# Designing a minibinder for a cyclic nucleotide-binding domain-containing protein

The target is a cyclic nucleotide-binding domain-containing protein.

Target sequence: MNIKIRNGIQVEANGGLIVEQAWLQYASGPLVRDGNIINVGEKIKIHLIIQGWKGMNDVISIGASERITTDEGQCLLEATDMFADYATLSLQAVQKISLSAVIDNIDRLVDYFKVDFRIWSKMYREQEITGYYQFHI

Starting binder: MTDREQAEAFARRLAEELRRERGDDADIEARVLRRVVVREADGSLTVEETLLITLVDRRDGRPVASIRYSLSVEVD

Here is the predicted structure of the unmutated complex.
Amino acid sequence: MNIKIRNGIQVEANGGLIVEQAWLQYASGPLVRDGNIINVGEKIKIHLIIQGWKGMNDVISIGASERITTDEGQCLLEATDMFADYATLSLQAVQKISLSAVIDNIDRLVDYFKVDFRIWSKMYREQEITGYYQFHI
Amino acid sequence: MTDREQAEAFARRLAEELRRERGDDADIEARVLRRVVVREADGSLTVEETLLITLVDRRDGRPVASIRYSLSVEVD
């Protein structure tokens, strides 16, 4: 058990990447408690502290995808590359990456939501992070 | 199935469930809006994608529910 990976977050890092820490936090500041029961309409973030990105002249080009599905497997929203139109970032900027999700005003019987995510280097193809987390409302 | 098609299928399911709860009202319409916003300042970048689904009663045009899903990524 890795106590730096919290909230039941599942993560796999390839190509020399290491996810040093991962946790869920409300955008308003409080940590999400274990069990991941979330208030409807509040924005939560997964924070990832990442080591081992390869860069060129201190820059990197990355992609990021996220997908929210219900416990029945229904896809509510998917973003396939949130950096599709953005060329490069500083290597330092990608050492901490935050992804967020909001589900607002749903009153259906959904046991949990799953957020799948992937972050990858467009320059060094072996370097990618994949993972997911789940939450209840 | 595309993300839009999946969102529309979900909205149709919600409308059908609302019809069942209300007994016989088949006049619920789903309206879907998708938007992407990029914010860049001082070396940081946020990209946000939002899907808004509004369920509307066609008889009077009133919204009976609205559902918002947002995904974003932030680097600094």

All structures and binding outcomes here are predicted by computer, not measured.

## Design 1

The starting binder has no reliable placement on the target, so its contacts are unknown. What does Val47Gln/Arg68Met, in its strands 2 and 4, do?

Prediction: The pair is expected to reduce affinity. This design cannot be placed reliably either, so contacts offer no explanation. The starting binder remains the current lead.

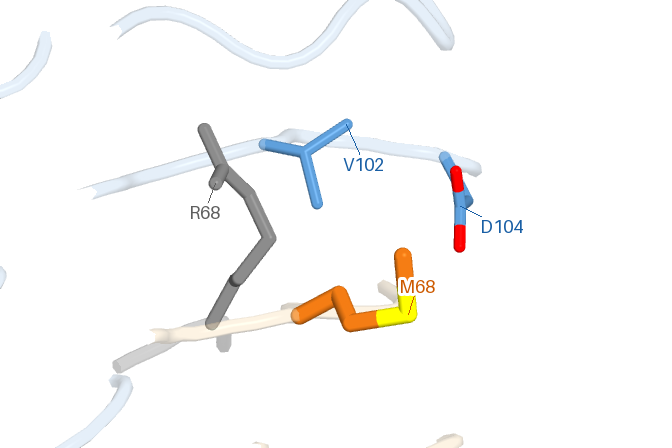
Arg68Met near target Val102 and Asp104, with the old binder overlaid on the new pose (old side chain gray, new orange, target blue). Here and below, any dashes link polar atoms that lie close in one sampled model; some don't hold up in repeat predictions, and the text doesn't count them.

## Design 2

Asp76Asn removes the side-chain charge from the binder's last residue, which has no established contacts. Does it matter?

Prediction: Predicted affinity increases, making this the current lead. The binder now has a defined position, with a backbone hydrogen bond between its Asn76 and target Ala93. Since that bond involves no side chain, the benefit may be indirect.

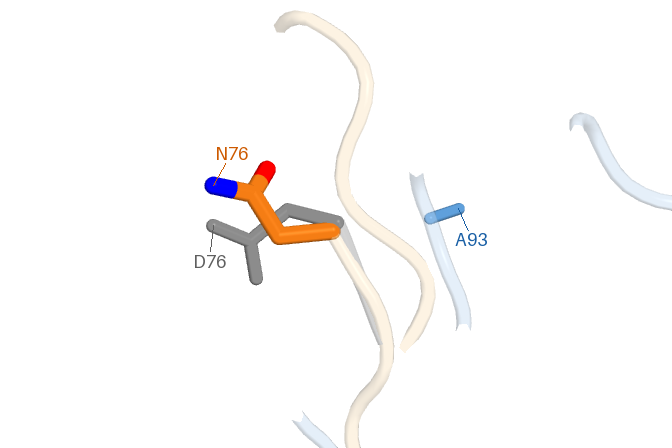
Asp76Asn beside target Ala93.

## Design 3

Binder Leu71, in strand 4, rests against target Glu66, Ile68, Leu77 and Ala101. How does Leu71Lys fare?

Prediction: The swap is predicted to be harmful and is dropped. No dependable pose remains. Despite the nearby glutamate, lysine may fit poorly among these mostly nonpolar neighbors.

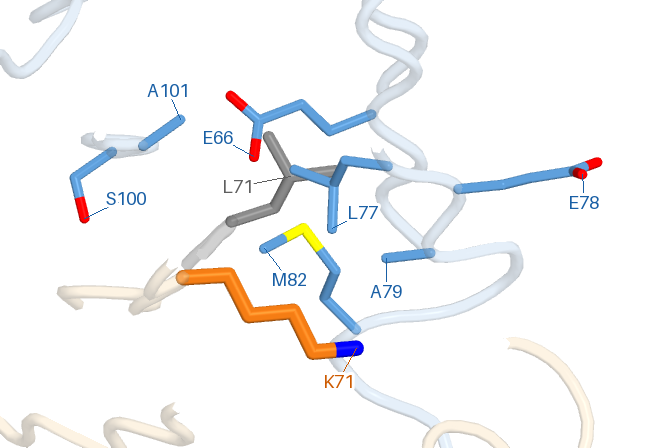
Leu71Lys among target Glu66, Leu77 and Ala101.

## Design 4

Binder Val47 contacts target Met82 and Phe83, and binder Leu71 lies in the patch around target Ile68. The binder's Gln6 (helix 1) and Thr50 (strand 2) lack lasting contacts. What follows from Gln6Trp/Val47Phe/Thr50Ile/Leu71Tyr?

Prediction: The design is predicted to bind far worse and is discarded. Its placement becomes uncertain. Aromatic rings at binder positions 47 and 71 may crowd the interface, though no swap is isolated.

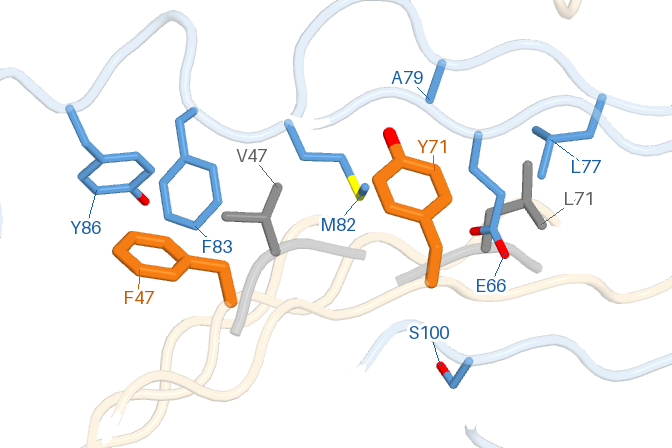
Leu71Tyr/Val47Phe with target Glu66, Leu77, Met82 and Phe83.

## Design 5

Binder Val73, in strand 4, nestles among target Ala64, Met82, Phe83 and Leu99. What does the extra carbon of Val73Leu do?

Prediction: Predicted affinity decreases, so valine stays. The binder loses its defined position, suggesting that this hydrophobic site prefers valine's compact, strand-friendly shape.

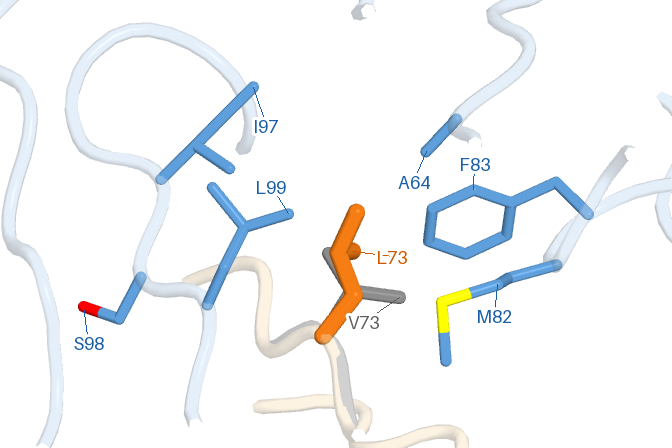
Val73Leu among target Ala64, Met82, Phe83 and Leu99.

## Design 6

Binder Glu49, in strand 2, grazes target Leu77, Glu78, Ala79 and Met82, while binder Ala65, in strand 3, has no regular partner. How does Glu49Val/Ala65Leu compare?

Prediction: The pair is expected to enhance affinity and joins the current lead. Binder Val49 sits against target Ala79, and binder Leu65 brushes target Asn105. Removing a charge from a largely nonpolar patch may help, but either swap could be responsible.

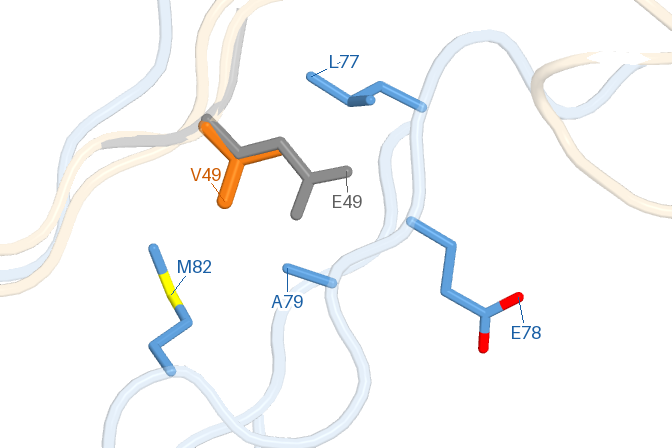
Glu49Val near target Leu77, Glu78, Ala79 and Met82.

## Design 7

What happens when Val49Ala trims the binder side chain that now meets target Ala79?

Prediction: The design is predicted to bind worse, and valine is retained. Alanine only skims target Leu77 and Met82, and is probably too short to fill the space.

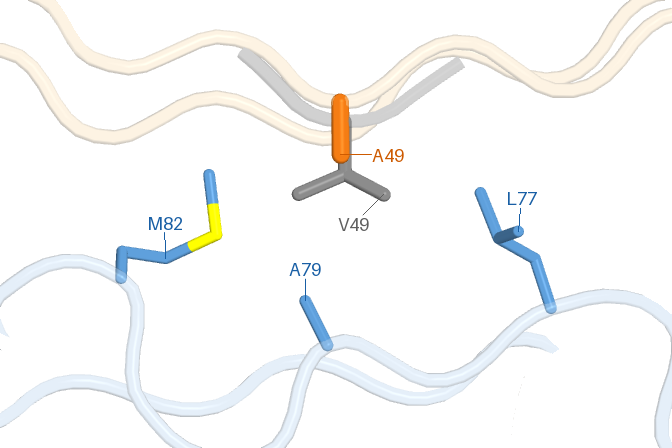
Val49Ala with target Leu77, Ala79 and Met82.

## Design 8

In binder helix 1, Asp3 grazes target Glu78 and Glu17 forms a salt bridge with target Arg108. In strand 4, Ser72 hydrogen-bonds to target Glu66 and Ser100, while Glu74 makes a salt bridge to target Lys45 and a backbone bond to target Ser98. What about Asp3Arg/Glu17Asp/Ser72Ile/Glu74Phe?

Prediction: Predicted affinity decreases sharply, and the current lead stands. No reliable pose emerges. Losing polar side-chain contacts is a plausible cause, though the swaps cannot be judged separately.

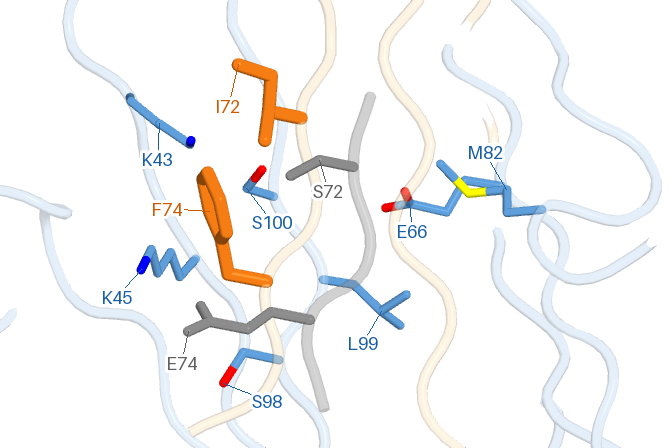
Ser72Ile/Glu74Phe overlaid on the earlier design's pose, near target Lys45, Glu66, Ser98 and Ser100.

## Design 9

The backbone of binder Ser66, in a loop, hydrogen-bonds to target Asn105. Does Ser66Gln change anything?

Prediction: The swap is predicted to be helpful and is kept. Glutamine makes the same backbone bond, so the contacts do not explain the gain.

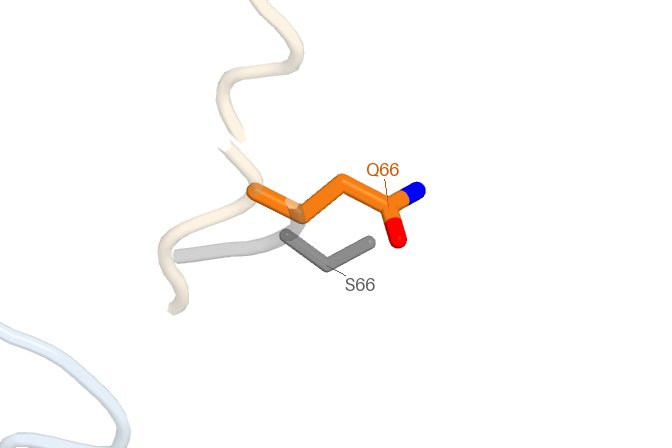
Ser66Gln, with no target residue near enough to show.

## Design 10

Binder Arg34, in strand 1, hydrogen-bonds to the backbone of target Glu78. In binder strand 2, Leu45 meets target Phe83 and Tyr86, Val47 meets target Met82 and Phe83, and Glu48 brushes target Lys43. How does Arg34Phe/Leu45Val/Val47Gln/Glu48Leu fare?

Prediction: The set is expected to reduce affinity greatly and is dropped. The binder cannot be placed with confidence. As in design 1, polar glutamine at position 47 may be a poor match, but neither design tests it alone.

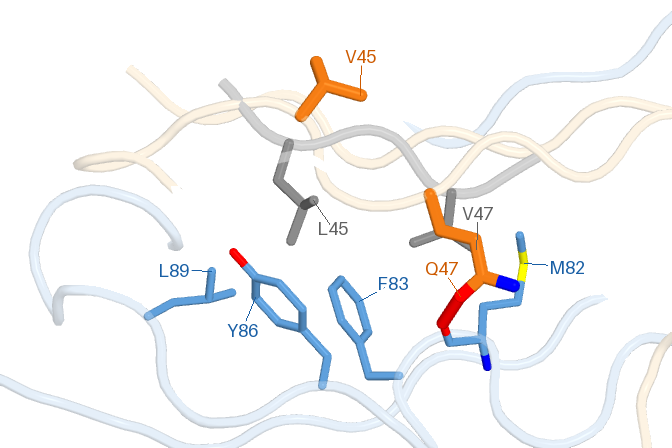
Val47Gln/Leu45Val near target Met82, Phe83, Tyr86 and Leu89.

## Design 11

Binder Leu14, in helix 1, lightly contacts target Asp107 and Arg108. What does Leu14Glu do beside these opposite charges?

Prediction: It is predicted to be harmful, so leucine stays. The glutamate lies near target Asp107, suggesting repulsion, and binder Gln6 loses a hydrogen bond to the backbone of target Cys75.

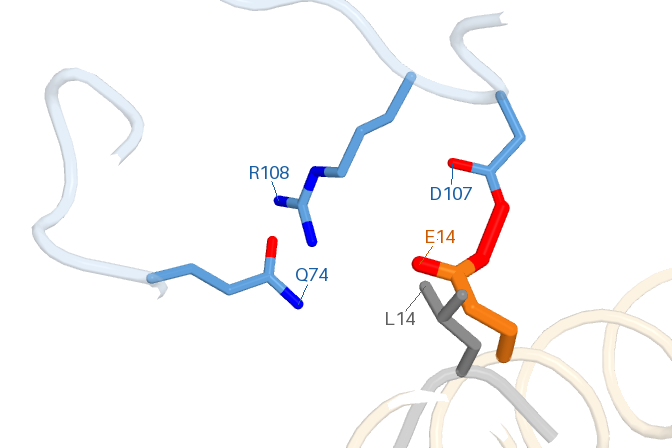
Leu14Glu with target Gln74, Asp107 and Arg108.

## Design 12

Binder Glu16, in helix 1, has no consistent contact, and binder Glu48 grazes target Lys43. Binder Leu71 lies against target Glu66, Ile68, Leu77, Glu78 and Ala101. What comes of Glu16Asp/Glu48Asp/Leu71Glu?

Prediction: This design is predicted to bind better and becomes the current lead. Neither aspartate steadily engages the target. Binder Glu71 still rests on target Glu66, Ile68 and Leu77, and adds hydrogen bonds to the target backbone at Ile68 and Ala79. A backbone bond from binder Ser72 also shifts from target Glu66 to Ser100.

The new bonds may outweigh the like charge of target Glu66. Glutamate can accept hydrogen bonds where lysine's charged group cannot, which would fit design 3, although the aspartates may also contribute.

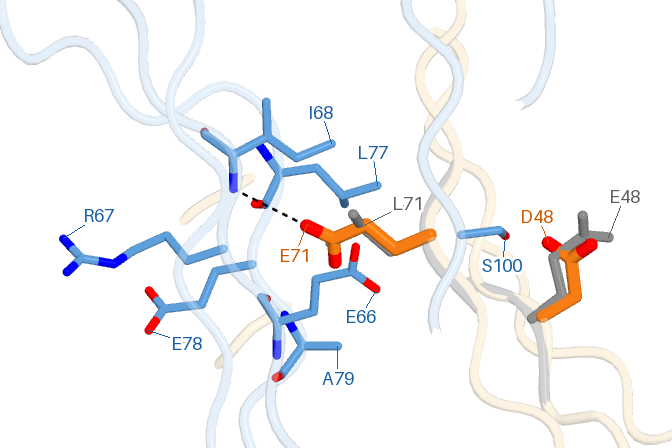
Leu71Glu/Glu48Asp with target Glu66, Ile68, Leu77 and Ala79.

## Design 13

In binder helix 1, Gln6 touches target Cys75 and bonds to its backbone, while Phe10 leans on target Gln74 and Leu76. Binder Tyr69, in strand 4, contacts target Leu76, Leu77 and Ile103. How does Gln6Ile/Phe10Ile/Tyr69Phe compare?

Prediction: Predicted affinity decreases steeply, and the set is discarded. Binder Phe69 keeps tyrosine's partners, but Ile6 now meets target Glu78 and Thr80, and Ile10 meets target Cys75, Leu76 and Leu77.

Binder Glu17 gains a hydrogen bond to target Gln74, while binder Arg34, Glu40 and Val47 lose contacts with target Glu78, Tyr86 and Phe83, respectively. The helix swaps may have unsettled the wider interface.

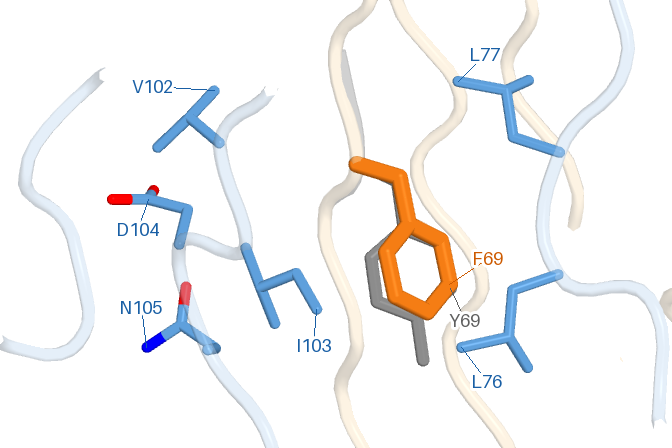
Tyr69Phe beside target Leu76, Leu77 and Ile103.

## Design 14

Binder Asp3 touches target Ala79 and hydrogen-bonds to target Thr80. In binder strand 4, Tyr69 meets target Leu76, Leu77 and Ile103, Glu71 bonds to the target backbone, and Val75 sits among target Phe83, Leu89, Ala93 and Ile97. What does Asp3Leu/Tyr69Phe/Glu71Val/Val75Leu do?

Prediction: The design is predicted to bind much worse and is set aside. The binder docks differently: its Phe69 takes over the site of Glu71, and its Val71 takes that of Val73. Binder Leu3 reaches target Met82 and Asp85, and binder Leu75 retains only target Ala93. Removing polar anchors may let the strand slip.

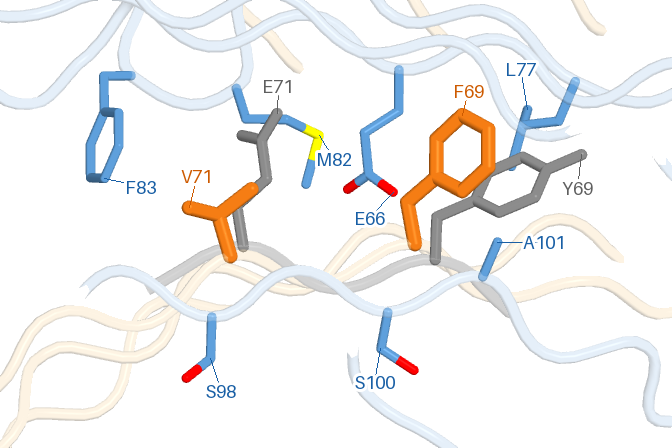
Tyr69Phe/Glu71Val near target Glu66, Leu77, Met82 and Phe83, with the old binder overlaid on the new pose.

## Design 15

Binder Val32, in strand 1, has no lasting contact, and binder Tyr69 still lies on target Leu76, Leu77 and Ile103. What about Val32Arg/Tyr69Phe?

Prediction: The pair is predicted to be very harmful, leaving the current lead unchanged. Binder Phe69 keeps the same neighbors and Arg32 skims target Glu78, but binder Asp3 loses its hold on target Ala79 and Thr80. The arginine may disturb that anchor.

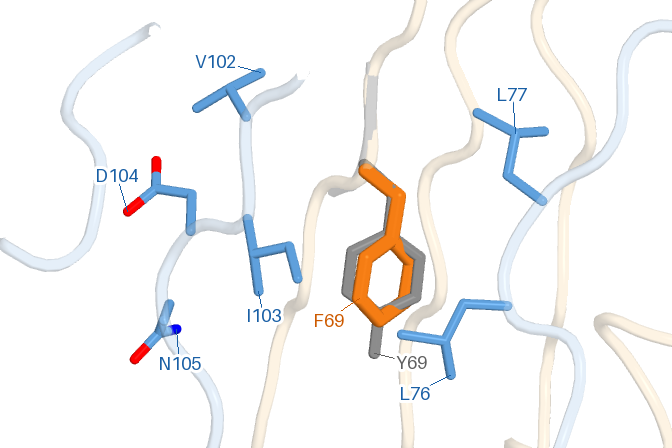
Tyr69Phe with target Leu76, Leu77 and Ile103.

## Design 16

Binder Glu29 and Val37, in strand 1, lack regular target partners. Binder Ile67, in a loop, rests on target Asn105, and binder Tyr69 on target Leu76, Leu77 and Ile103. How does Glu29Gly/Val37Thr/Ile67Pro/Tyr69Phe fare?

Prediction: The set is expected to enhance affinity and is kept. Binder Gly29 and Thr37 make no stable contact, Pro67 brushes target Asp104 and Asn105, and Phe69 preserves tyrosine's contacts. Binder Arg13 gains packing against target Gln74.

Proline might stiffen the loop, but the contacts give no clear explanation. Since Tyr69Phe appears in both gains and losses, the accompanying swaps probably made the difference.

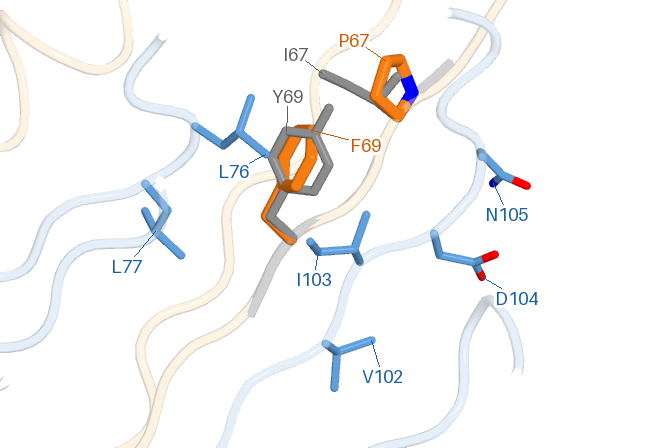
Tyr69Phe/Ile67Pro near target Leu76, Ile103, Asp104 and Asn105.

## What the predictions favor

Design 16 is the best overall, with a confidently modelled interface, and is predicted to bind far better than the start.

Final binder: MTDREQAEAFARRLADELRRERGDDADIGARVLRRVTVREADGSLTVDVTLLITLVDRRDGRPVLQPRFSESVEVN

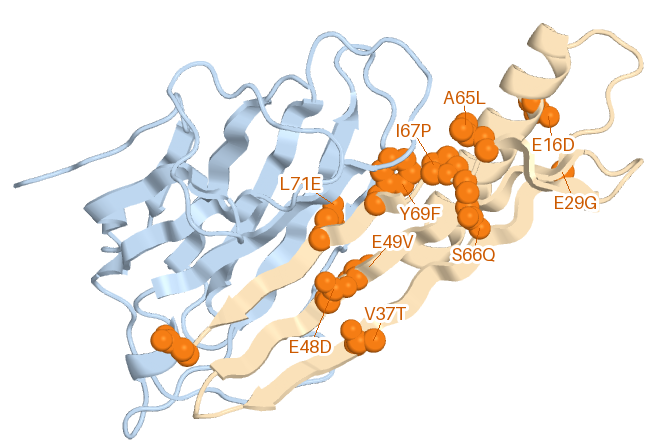
The final complex, with the target pale blue, the binder pale orange and side chains that differ from the start as orange spheres.

The predictions favor a binder whose strand 4 pairs with the target backbone, joining binder positions 68, 70, 72 and 74 to target Asp104, Val102, Ser100 and Ser98. Along this strand they favor an aromatic ring at 69, a hydrogen-bond acceptor such as glutamate at 71 and compact valines at 73 and 75, followed by asparagine over aspartate at 76.

Nonpolar binder side chains at 45, 47, 49 and 51 cover target Phe83, Met82 and Leu77, while binder Phe10 covers target Leu76. Around them, binder Asp3, Gln6 and Arg34 supply hydrogen bonds, and binder Glu17, Arg68 and Glu74 complement the charges of target Arg108, Asp104 and Lys45.

Single swaps argue against lysine at binder position 71, leucine at 73, alanine at 49 and glutamate at 14. Less directly, the combined swaps disfavor a polar or bulky residue at 47 and trading polar anchors for hydrophobic side chains.